Side-chain swaps in a minibinder against a bacterial mobilization protein

The starting design is a 79-residue helical minibinder that lies along a largely helical face of its target, a bacterial mobilization protein. Every structure and outcome described here is computed, not measured.

Target sequence: MRRRAVRIQVWVNNDENARLQASAKKSGLSQEGYIRSLINGYVPKAMPPPDYFALMRELHAIGNNLNQLAAKAHATGHLDRTAFQQEADHLRRAVQQIQQAVTAPEPRTEPQGNPNVHPP

Starting binder sequence: SLSIDELLDEDDEDFSEEDRERAARILAAIRERAREEGPLSFQEMYDIGYDVFQESGGDVEIENLIDMLLAAIEAFFSQ

The two are predicted to dock like this:
Amino acid sequence: MRRRAVRIQVWVNNDENARLQASAKKSGLSQEGYIRSLINGYVPKAMPPPDYFALMRELHAIGNNLNQLAAKAHATGHLDRTAFQQEADHLRRAVQQIQQAVTAPEPRTEPQGNPNVHPP
Amino acid sequence: SLSIDELLDEDDEDFSEEDRERAARILAAIRERAREEGPLSFQEMYDIGYDVFQESGGDVEIENLIDMLLAAIEAFFSQ
């Protein structure tokens, strides 16, 4: 059984549509979810930023581990591919989190700005 | 020994010919640098990969750089 059976339609101008889309995106809600929140009497907050300092500590540990794997591979002539791929997966995830933190179109509330991973 | 194409084909992703060329250039640059300077750290190999991607123009896609760099590093040590 459908919980929501009533459909409402409204015409908006371009500025209203852009503001609605931006506000919903910042809150992590669908357009309908954001509108429904407003109808229910509250304004959804923007999603919190990721924990920057935990990410930087994780990147430092990953870098150290990858350097150790490279050094061992040079010394032995053999790369431990399983361990290398595990640390590489950690790096991919950390980079994705950093990219999410820095790709927003507006200034973030982060205390230190962009992370130290090879900026362009 | 494993080639760039064999390593990239192990992944579930379908990599473009441009990606495969970038990985091959990273591998060649790693080989040249290691011949000149000896053992390379991961950071040094990452810097090589970044420079290859930057020479291609446009924004550096970091996730793609990491994928191509990892394939190049694995190929380098598999010879």

The binder's fourth helix supplies most of the contacts. Its Ile62, Ile66, Leu70 and Ile73 cover the target's Val95, Leu91, Ala88 and Phe84, while its Phe76 and Phe77 gather around the target's His74. Binder residues Asp67 and Glu74 form salt bridges with the target's Arg92 and Arg81, respectively, and Glu10, in the first helix, also pairs with Arg81. The binder's third helix and the preceding loop meet the target's Leu66, Asn67 and His74. All swaps are in the binder, and each design is built from the running best, initially the starting design.

(1) With leucine in place of Phe42 and phenylalanine in place of Glu74, the interaction is predicted to lose much of its strength against the running best. Phe42, in the third helix, rests against the target's Leu66 and Asn67. Glu74 pairs with the target's Arg81, hydrogen-bonds to Gln85 and touches Leu79 and Phe84. The variant has no reliable modelled placement. Leucine offers less surface than the ring, and phenylalanine cannot replace a carboxylate's polar bonds, so either swap could be responsible.

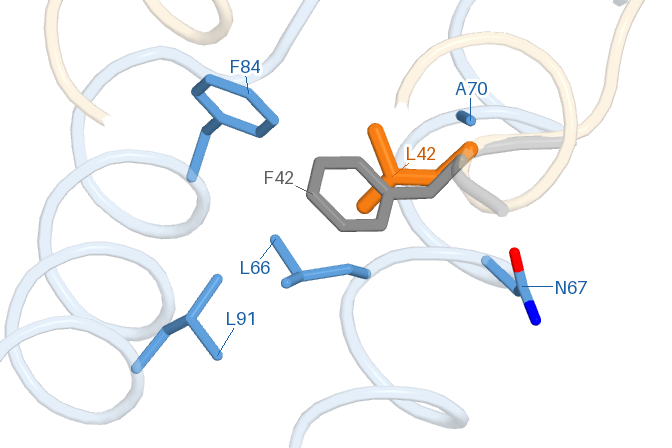
Leucine in place of Phe42, laid onto the earlier pose near the target's Leu66, Asn67 and Phe84, with the old side chain gray, the new one orange and target residues blue. Only one of the repeated predictions is pictured each time, with dashes for its possible hydrogen bonds; the discussion ignores those that don't recur across predictions.

(2) Tyrosine in place of Phe42, with valine in place of Ile73, produces much weaker predicted binding. How the variant sits on the target is left uncertain. Tyrosine adds a hydroxyl that may be hard to accommodate beside the target's Leu66, while valine shortens a fourth-helix side chain that leans on the target's Phe84.

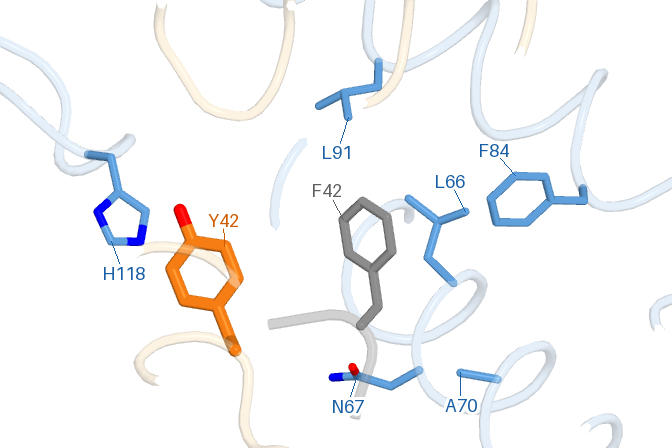
Tyrosine in place of Phe42, laid onto the earlier pose near the target's Leu66, Asn67 and Leu91.

(3) Histidine in place of Leu7 and valine in place of Glu10 are expected to weaken binding. In the first helix, Leu7 grazes the target's Arg81 and Glu10 forms a salt bridge with it, but neither replacement keeps a lasting contact. The binder shifts, and its Glu74 leaves the target's Leu79. The cost could lie in the lost charge pair or in altered packing of the first helix.

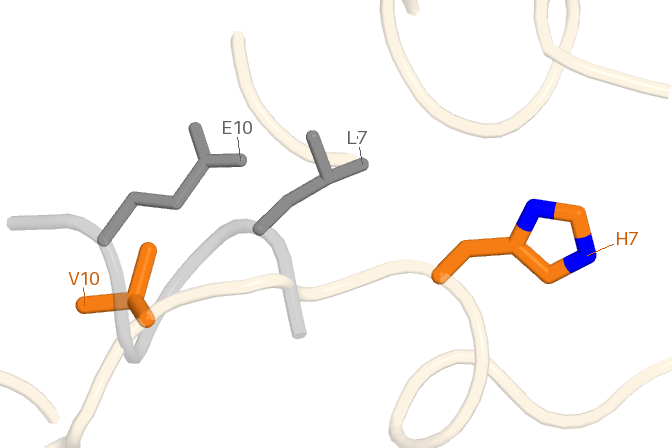
Histidine in place of Leu7 and valine in place of Glu10, with the old binder laid onto the new pose and no target residue near enough to draw.

(4) If isoleucine were put in place of Pro39 and glutamine in place of Leu40, binding would probably be severely compromised. Both positions lie in the loop before the third helix, where Pro39 touches the target's His74 and Leu40 makes a backbone hydrogen bond to it. No dependable pose emerges. Glutamine has the same backbone groups as leucine, so a change in loop shape, perhaps from losing the rigid proline, is a plausible cause.

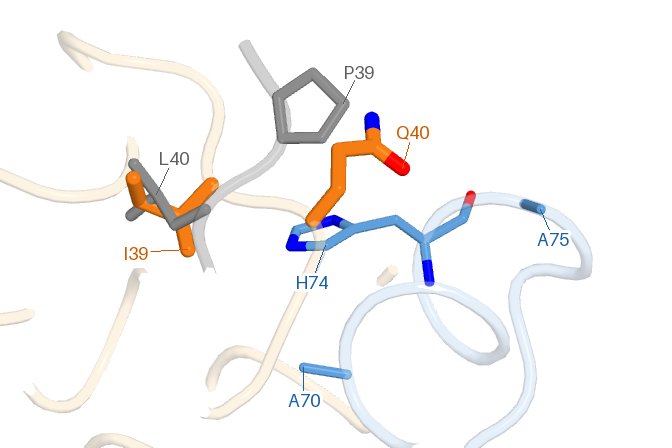
Isoleucine in place of Pro39 and glutamine in place of Leu40, laid onto the earlier pose near the target's Ala70, His74 and Ala75.

(5) A design with methionine in place of Tyr46 and glutamine in place of Glu74 is predicted to come out far behind the running best. Its position on the target is unresolved. Glutamine keeps the size of glutamate but lacks the charge for a salt bridge with the target's Arg81. Tyr46, in the third helix, has no lasting target contact, though it may support the binder's fold.

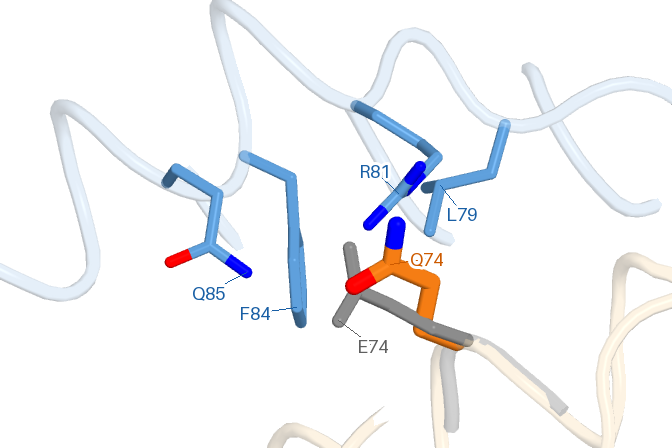
Glutamine in place of Glu74, laid onto the earlier pose among the target's Leu79, Arg81, Phe84 and Gln85.

(6) With leucine in place of Gln43 and arginine in place of Phe76, the modelled interface binds far worse. Gln43, in the third helix, makes a backbone hydrogen bond with the target's Asn67, and Phe76 lies against the target's His74. The variant cannot be placed with confidence. Leucine brings a nonpolar group near an amide, and arginine replaces an aromatic surface with a flexible, charged one, either of which may suit this region poorly.

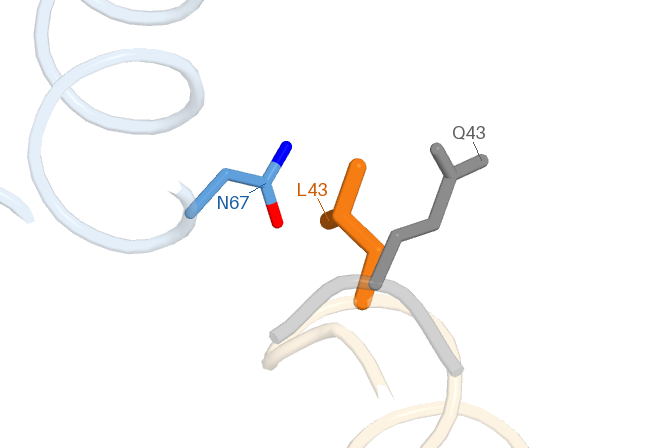
Leucine in place of Gln43, laid onto the earlier pose beside the target's Asn67.

(7) With histidine in place of Ala34 and serine in place of Asp59, the predicted interaction gains strength over the running best. Neither original residue holds a contact with the target. His34, in the second helix, now just reaches the target's His74, Ser59 stays out of contact in its loop, and the binder's Glu74 loses its touch on the target's Leu79. These small changes do not explain the gain. Both swaps are carried forward.

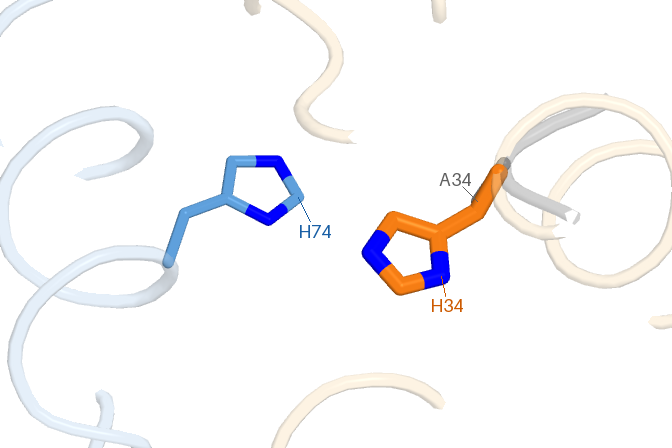
Histidine in place of Ala34, beside the target's His74.

(8) Methionine in place of Leu40, with asparagine in place of Glu74, produces much weaker computed binding. No trustworthy pose remains. Asparagine is neutral and shorter than glutamate, so it cannot form the salt bridge to the target's Arg81 and may fall short of Gln85. Methionine could also disturb the loop that hydrogen-bonds to the target's His74.

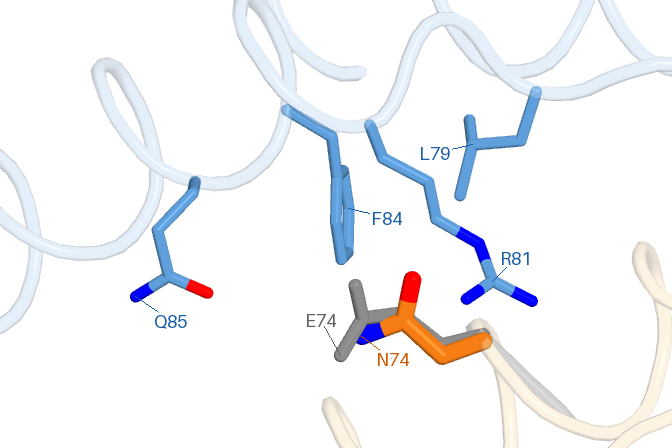
Asparagine in place of Glu74, with the target's Leu79, Arg81, Phe84 and Gln85.

(9) Serine in place of Phe42 and isoleucine in place of Phe77 are predicted to weaken binding sharply. Phe42 covers the target's Leu66 and Asn67, and Phe77, near the end of the fourth helix, fits against its Ala73, His74 and Leu79. The variant finds no secure placement, probably because removing both rings takes away too much nonpolar surface.

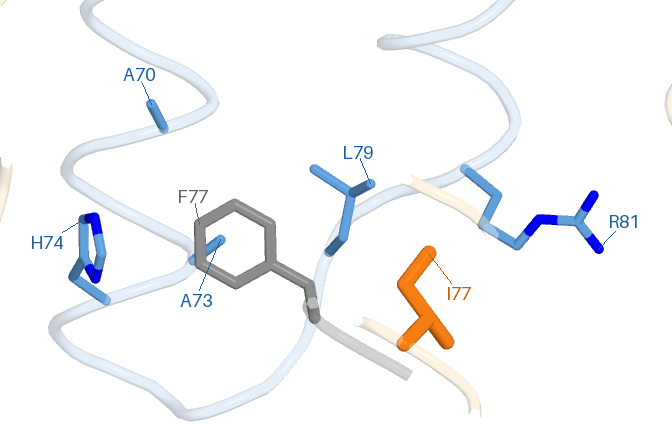
Isoleucine in place of Phe77, laid onto the earlier pose near the target's Ala73, His74 and Leu79.

(10) If histidine were put in place of Phe42 and leucine in place of Ile73, binding would probably be badly compromised. The pose is again uncertain. Histidine keeps a ring beside the target's Leu66, but a smaller and more polar one. Leucine keeps the volume of isoleucine while changing the shape presented to the target's Phe84. The two effects cannot be separated.

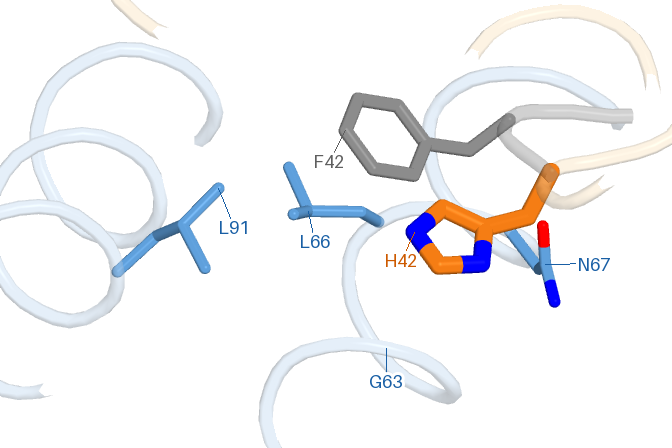
Histidine in place of Phe42, laid onto the earlier pose near the target's Leu66, Asn67 and Leu91.

(11) A design with valine in place of Ile62 and leucine in place of Phe77 is expected to come out behind the running best. Position 62, early in the fourth helix, trades the target's Val95 for Gln99. Leu77 keeps the target's Ala73 and Leu79 and gains Ala70, but loses His74. The binder's Ile66 leaves Leu91 and Val95, and its Leu70 moves from Phe84 to Arg92. New contacts from the binder's Leu2 to Arg81 and Phe42 to Phe84 apparently do not make up for the looser fit of the fourth helix.

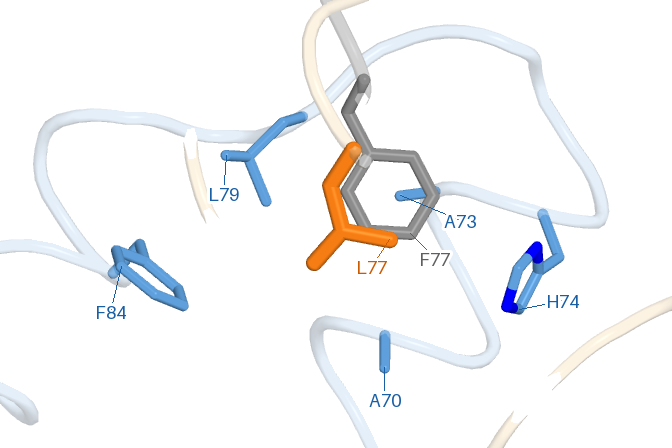
Leucine in place of Phe77, near the target's Ala70, Ala73, His74 and Leu79.

(12) With isoleucine in place of Glu63 and tyrosine in place of Asp67, both in the fourth helix, the modelled interface binds worse. Glu63 only skims the target's Val95, Gln96 and Gln99, whereas Ile63 settles against them. Tyr67 lies against the target's Arg92 but cannot form the salt bridge that aspartate makes. The binder's Leu2 also reaches Arg81. Losing the charge pair seems to outweigh the added contact.

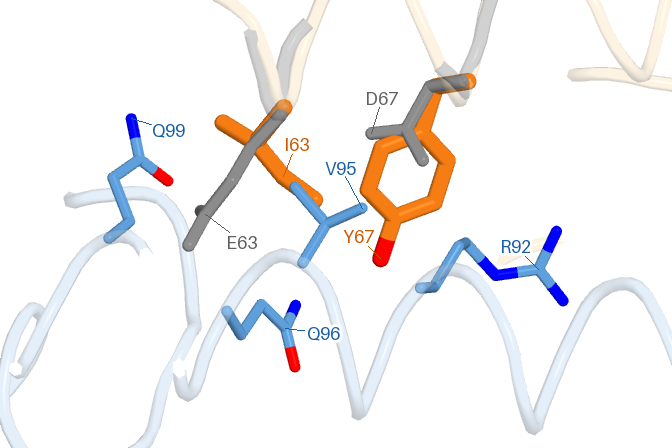
Isoleucine in place of Glu63 and tyrosine in place of Asp67, with the old binder laid onto the new pose, near the target's Arg92, Val95, Gln96 and Gln99.

(13) With threonine in place of Ser3 and isoleucine in place of Glu63, the interaction is predicted to gain strength over the running best. Position 3, near the binder's N terminus, has no lasting target contact before or after. Ile63 turns a marginal contact into close packing with the target's Arg92, Val95 and Gln96, likely because a nonpolar side chain suits the valine and the carbon stems of its neighbors. The contrast with design 12 points to Tyr67 as the liability there, although a contribution from Thr3 is not excluded. Both swaps are carried forward.

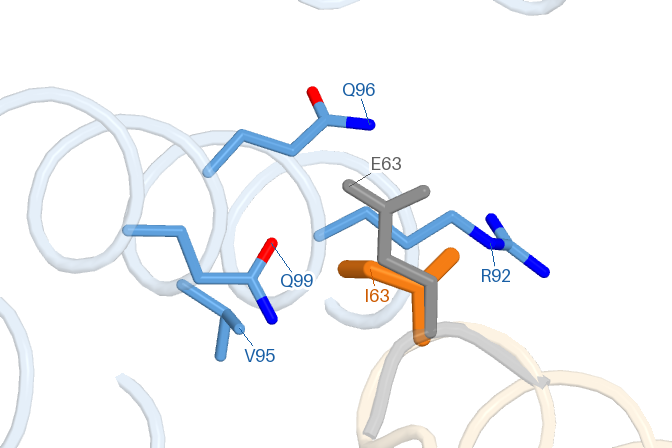
Isoleucine in place of Glu63, with the old binder laid onto the new pose, near the target's Arg92, Val95 and Gln96.

(14) Glycine in place of Glu10, with valine in place of Leu70, produces tighter predicted binding. Gly10 gives up the salt bridge to the target's Arg81, and Val70 keeps the target's Phe84 but releases Ala88. Meanwhile the binder's Phe42 reaches Phe84, its Ile66 reaches Arg92, and its Glu74 adds close packing against Arg81. The smaller side chains may let these neighbors settle closer. The Glu10 salt bridge thus looks dispensable, which makes its loss a doubtful explanation for design 3. Both swaps are carried forward.

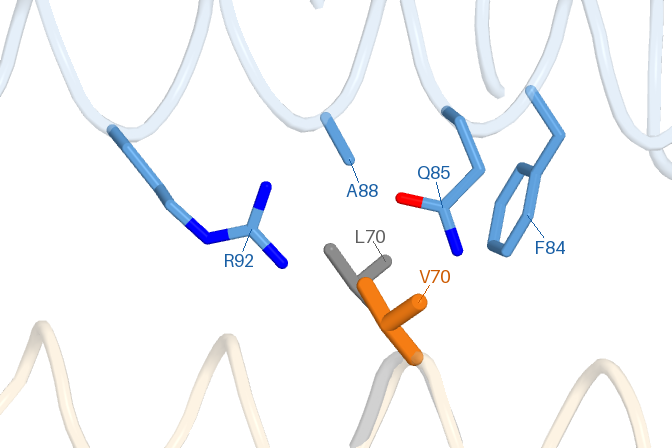
Valine in place of Leu70, near the target's Phe84, Gln85, Ala88 and Arg92.

(15) Tyrosine in place of Phe42 and histidine in place of Phe77 are expected to weaken binding greatly. In the running best, Phe42 touches the target's Leu66, Asn67, Phe84 and Leu91, and Phe77 its Ala73, His74 and Leu79. The variant has no well-defined pose. Both swaps keep a ring but bring polar atoms into mostly nonpolar surroundings, which probably carries a cost.

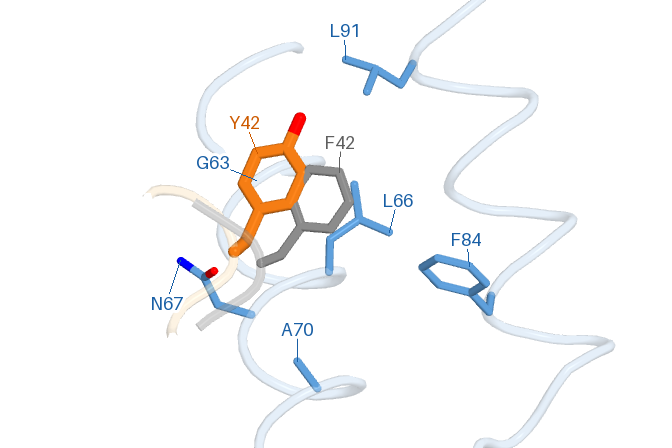
Tyrosine in place of Phe42, laid onto the earlier pose among the target's Leu66, Asn67, Phe84 and Leu91.

(16) If tryptophan were put in place of Glu61 and valine in place of Ile66, binding would probably be heavily compromised. Trp61, in the loop before the fourth helix, only brushes the target's Gln99, where glutamate has no lasting contact. Val66 keeps the target's Leu91 but loses Arg92. The binder shifts, bringing its Ile62 to Gln99 and Val70 to Ala88, while its Phe42 leaves Phe84 and its Glu74 loses close packing with Arg81. The contacts gained in design 14 are thereby undone, and either the bulky tryptophan or the shorter valine could be the cause.

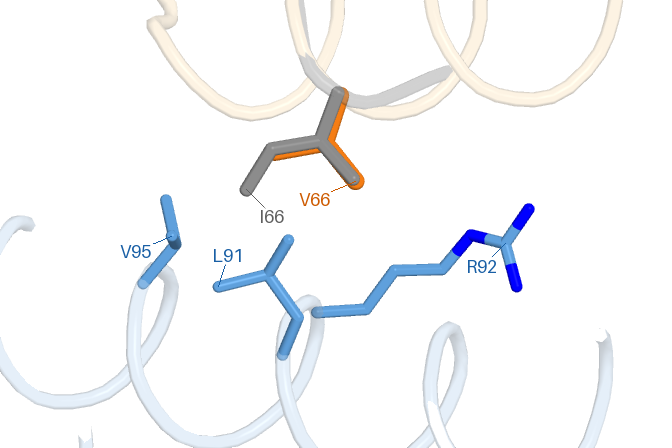
Valine in place of Ile66, with the old binder laid onto the new pose, near the target's Leu91, Arg92 and Val95.

The overall best is design 14, which differs from the start in carrying Thr3, Gly10, His34, Ser59, Ile63 and Val70. Its interface is modelled with confidence, and it is predicted to bind far better than the starting design.

Final binder sequence: SLTIDELLDGDDEDFSEEDRERAARILAAIRERHREEGPLSFQEMYDIGYDVFQESGGSVEIINLIDMLVAAIEAFFSQ

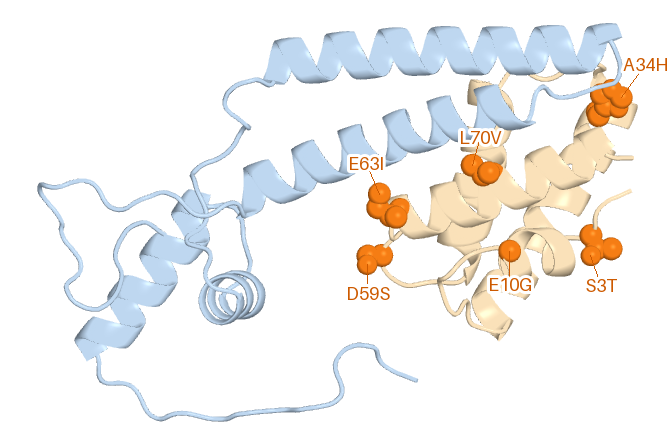
The final complex, with the target pale blue, the binder pale orange and the side chains that differ from the start as orange spheres.

Because the swaps come in pairs, preferences at single positions are inferences. The predictions favor a binder with phenylalanine at position 42, against the target's Leu66, Phe84 and Leu91, and at positions 76 and 77, around its His74. They favor an aliphatic fourth-helix face along the target's Phe84, Leu91 and Val95, with isoleucine at 62, 63, 66 and 73 and room for the smaller valine at 70. They also favor acidic residues at binder positions 67 and 74, opposite the target's Arg92 and Arg81, and an unchanged Pro39, Leu40 and Gln43 where the binder meets the target's His74 and Asn67. The binder's Glu10 can be spared. The changes to avoid, on these predictions, are smaller or more polar substitutes for the interface phenylalanines, shortening of Ile62, Ile66 or Ile73, and removal of the charge from Asp67 or Glu74.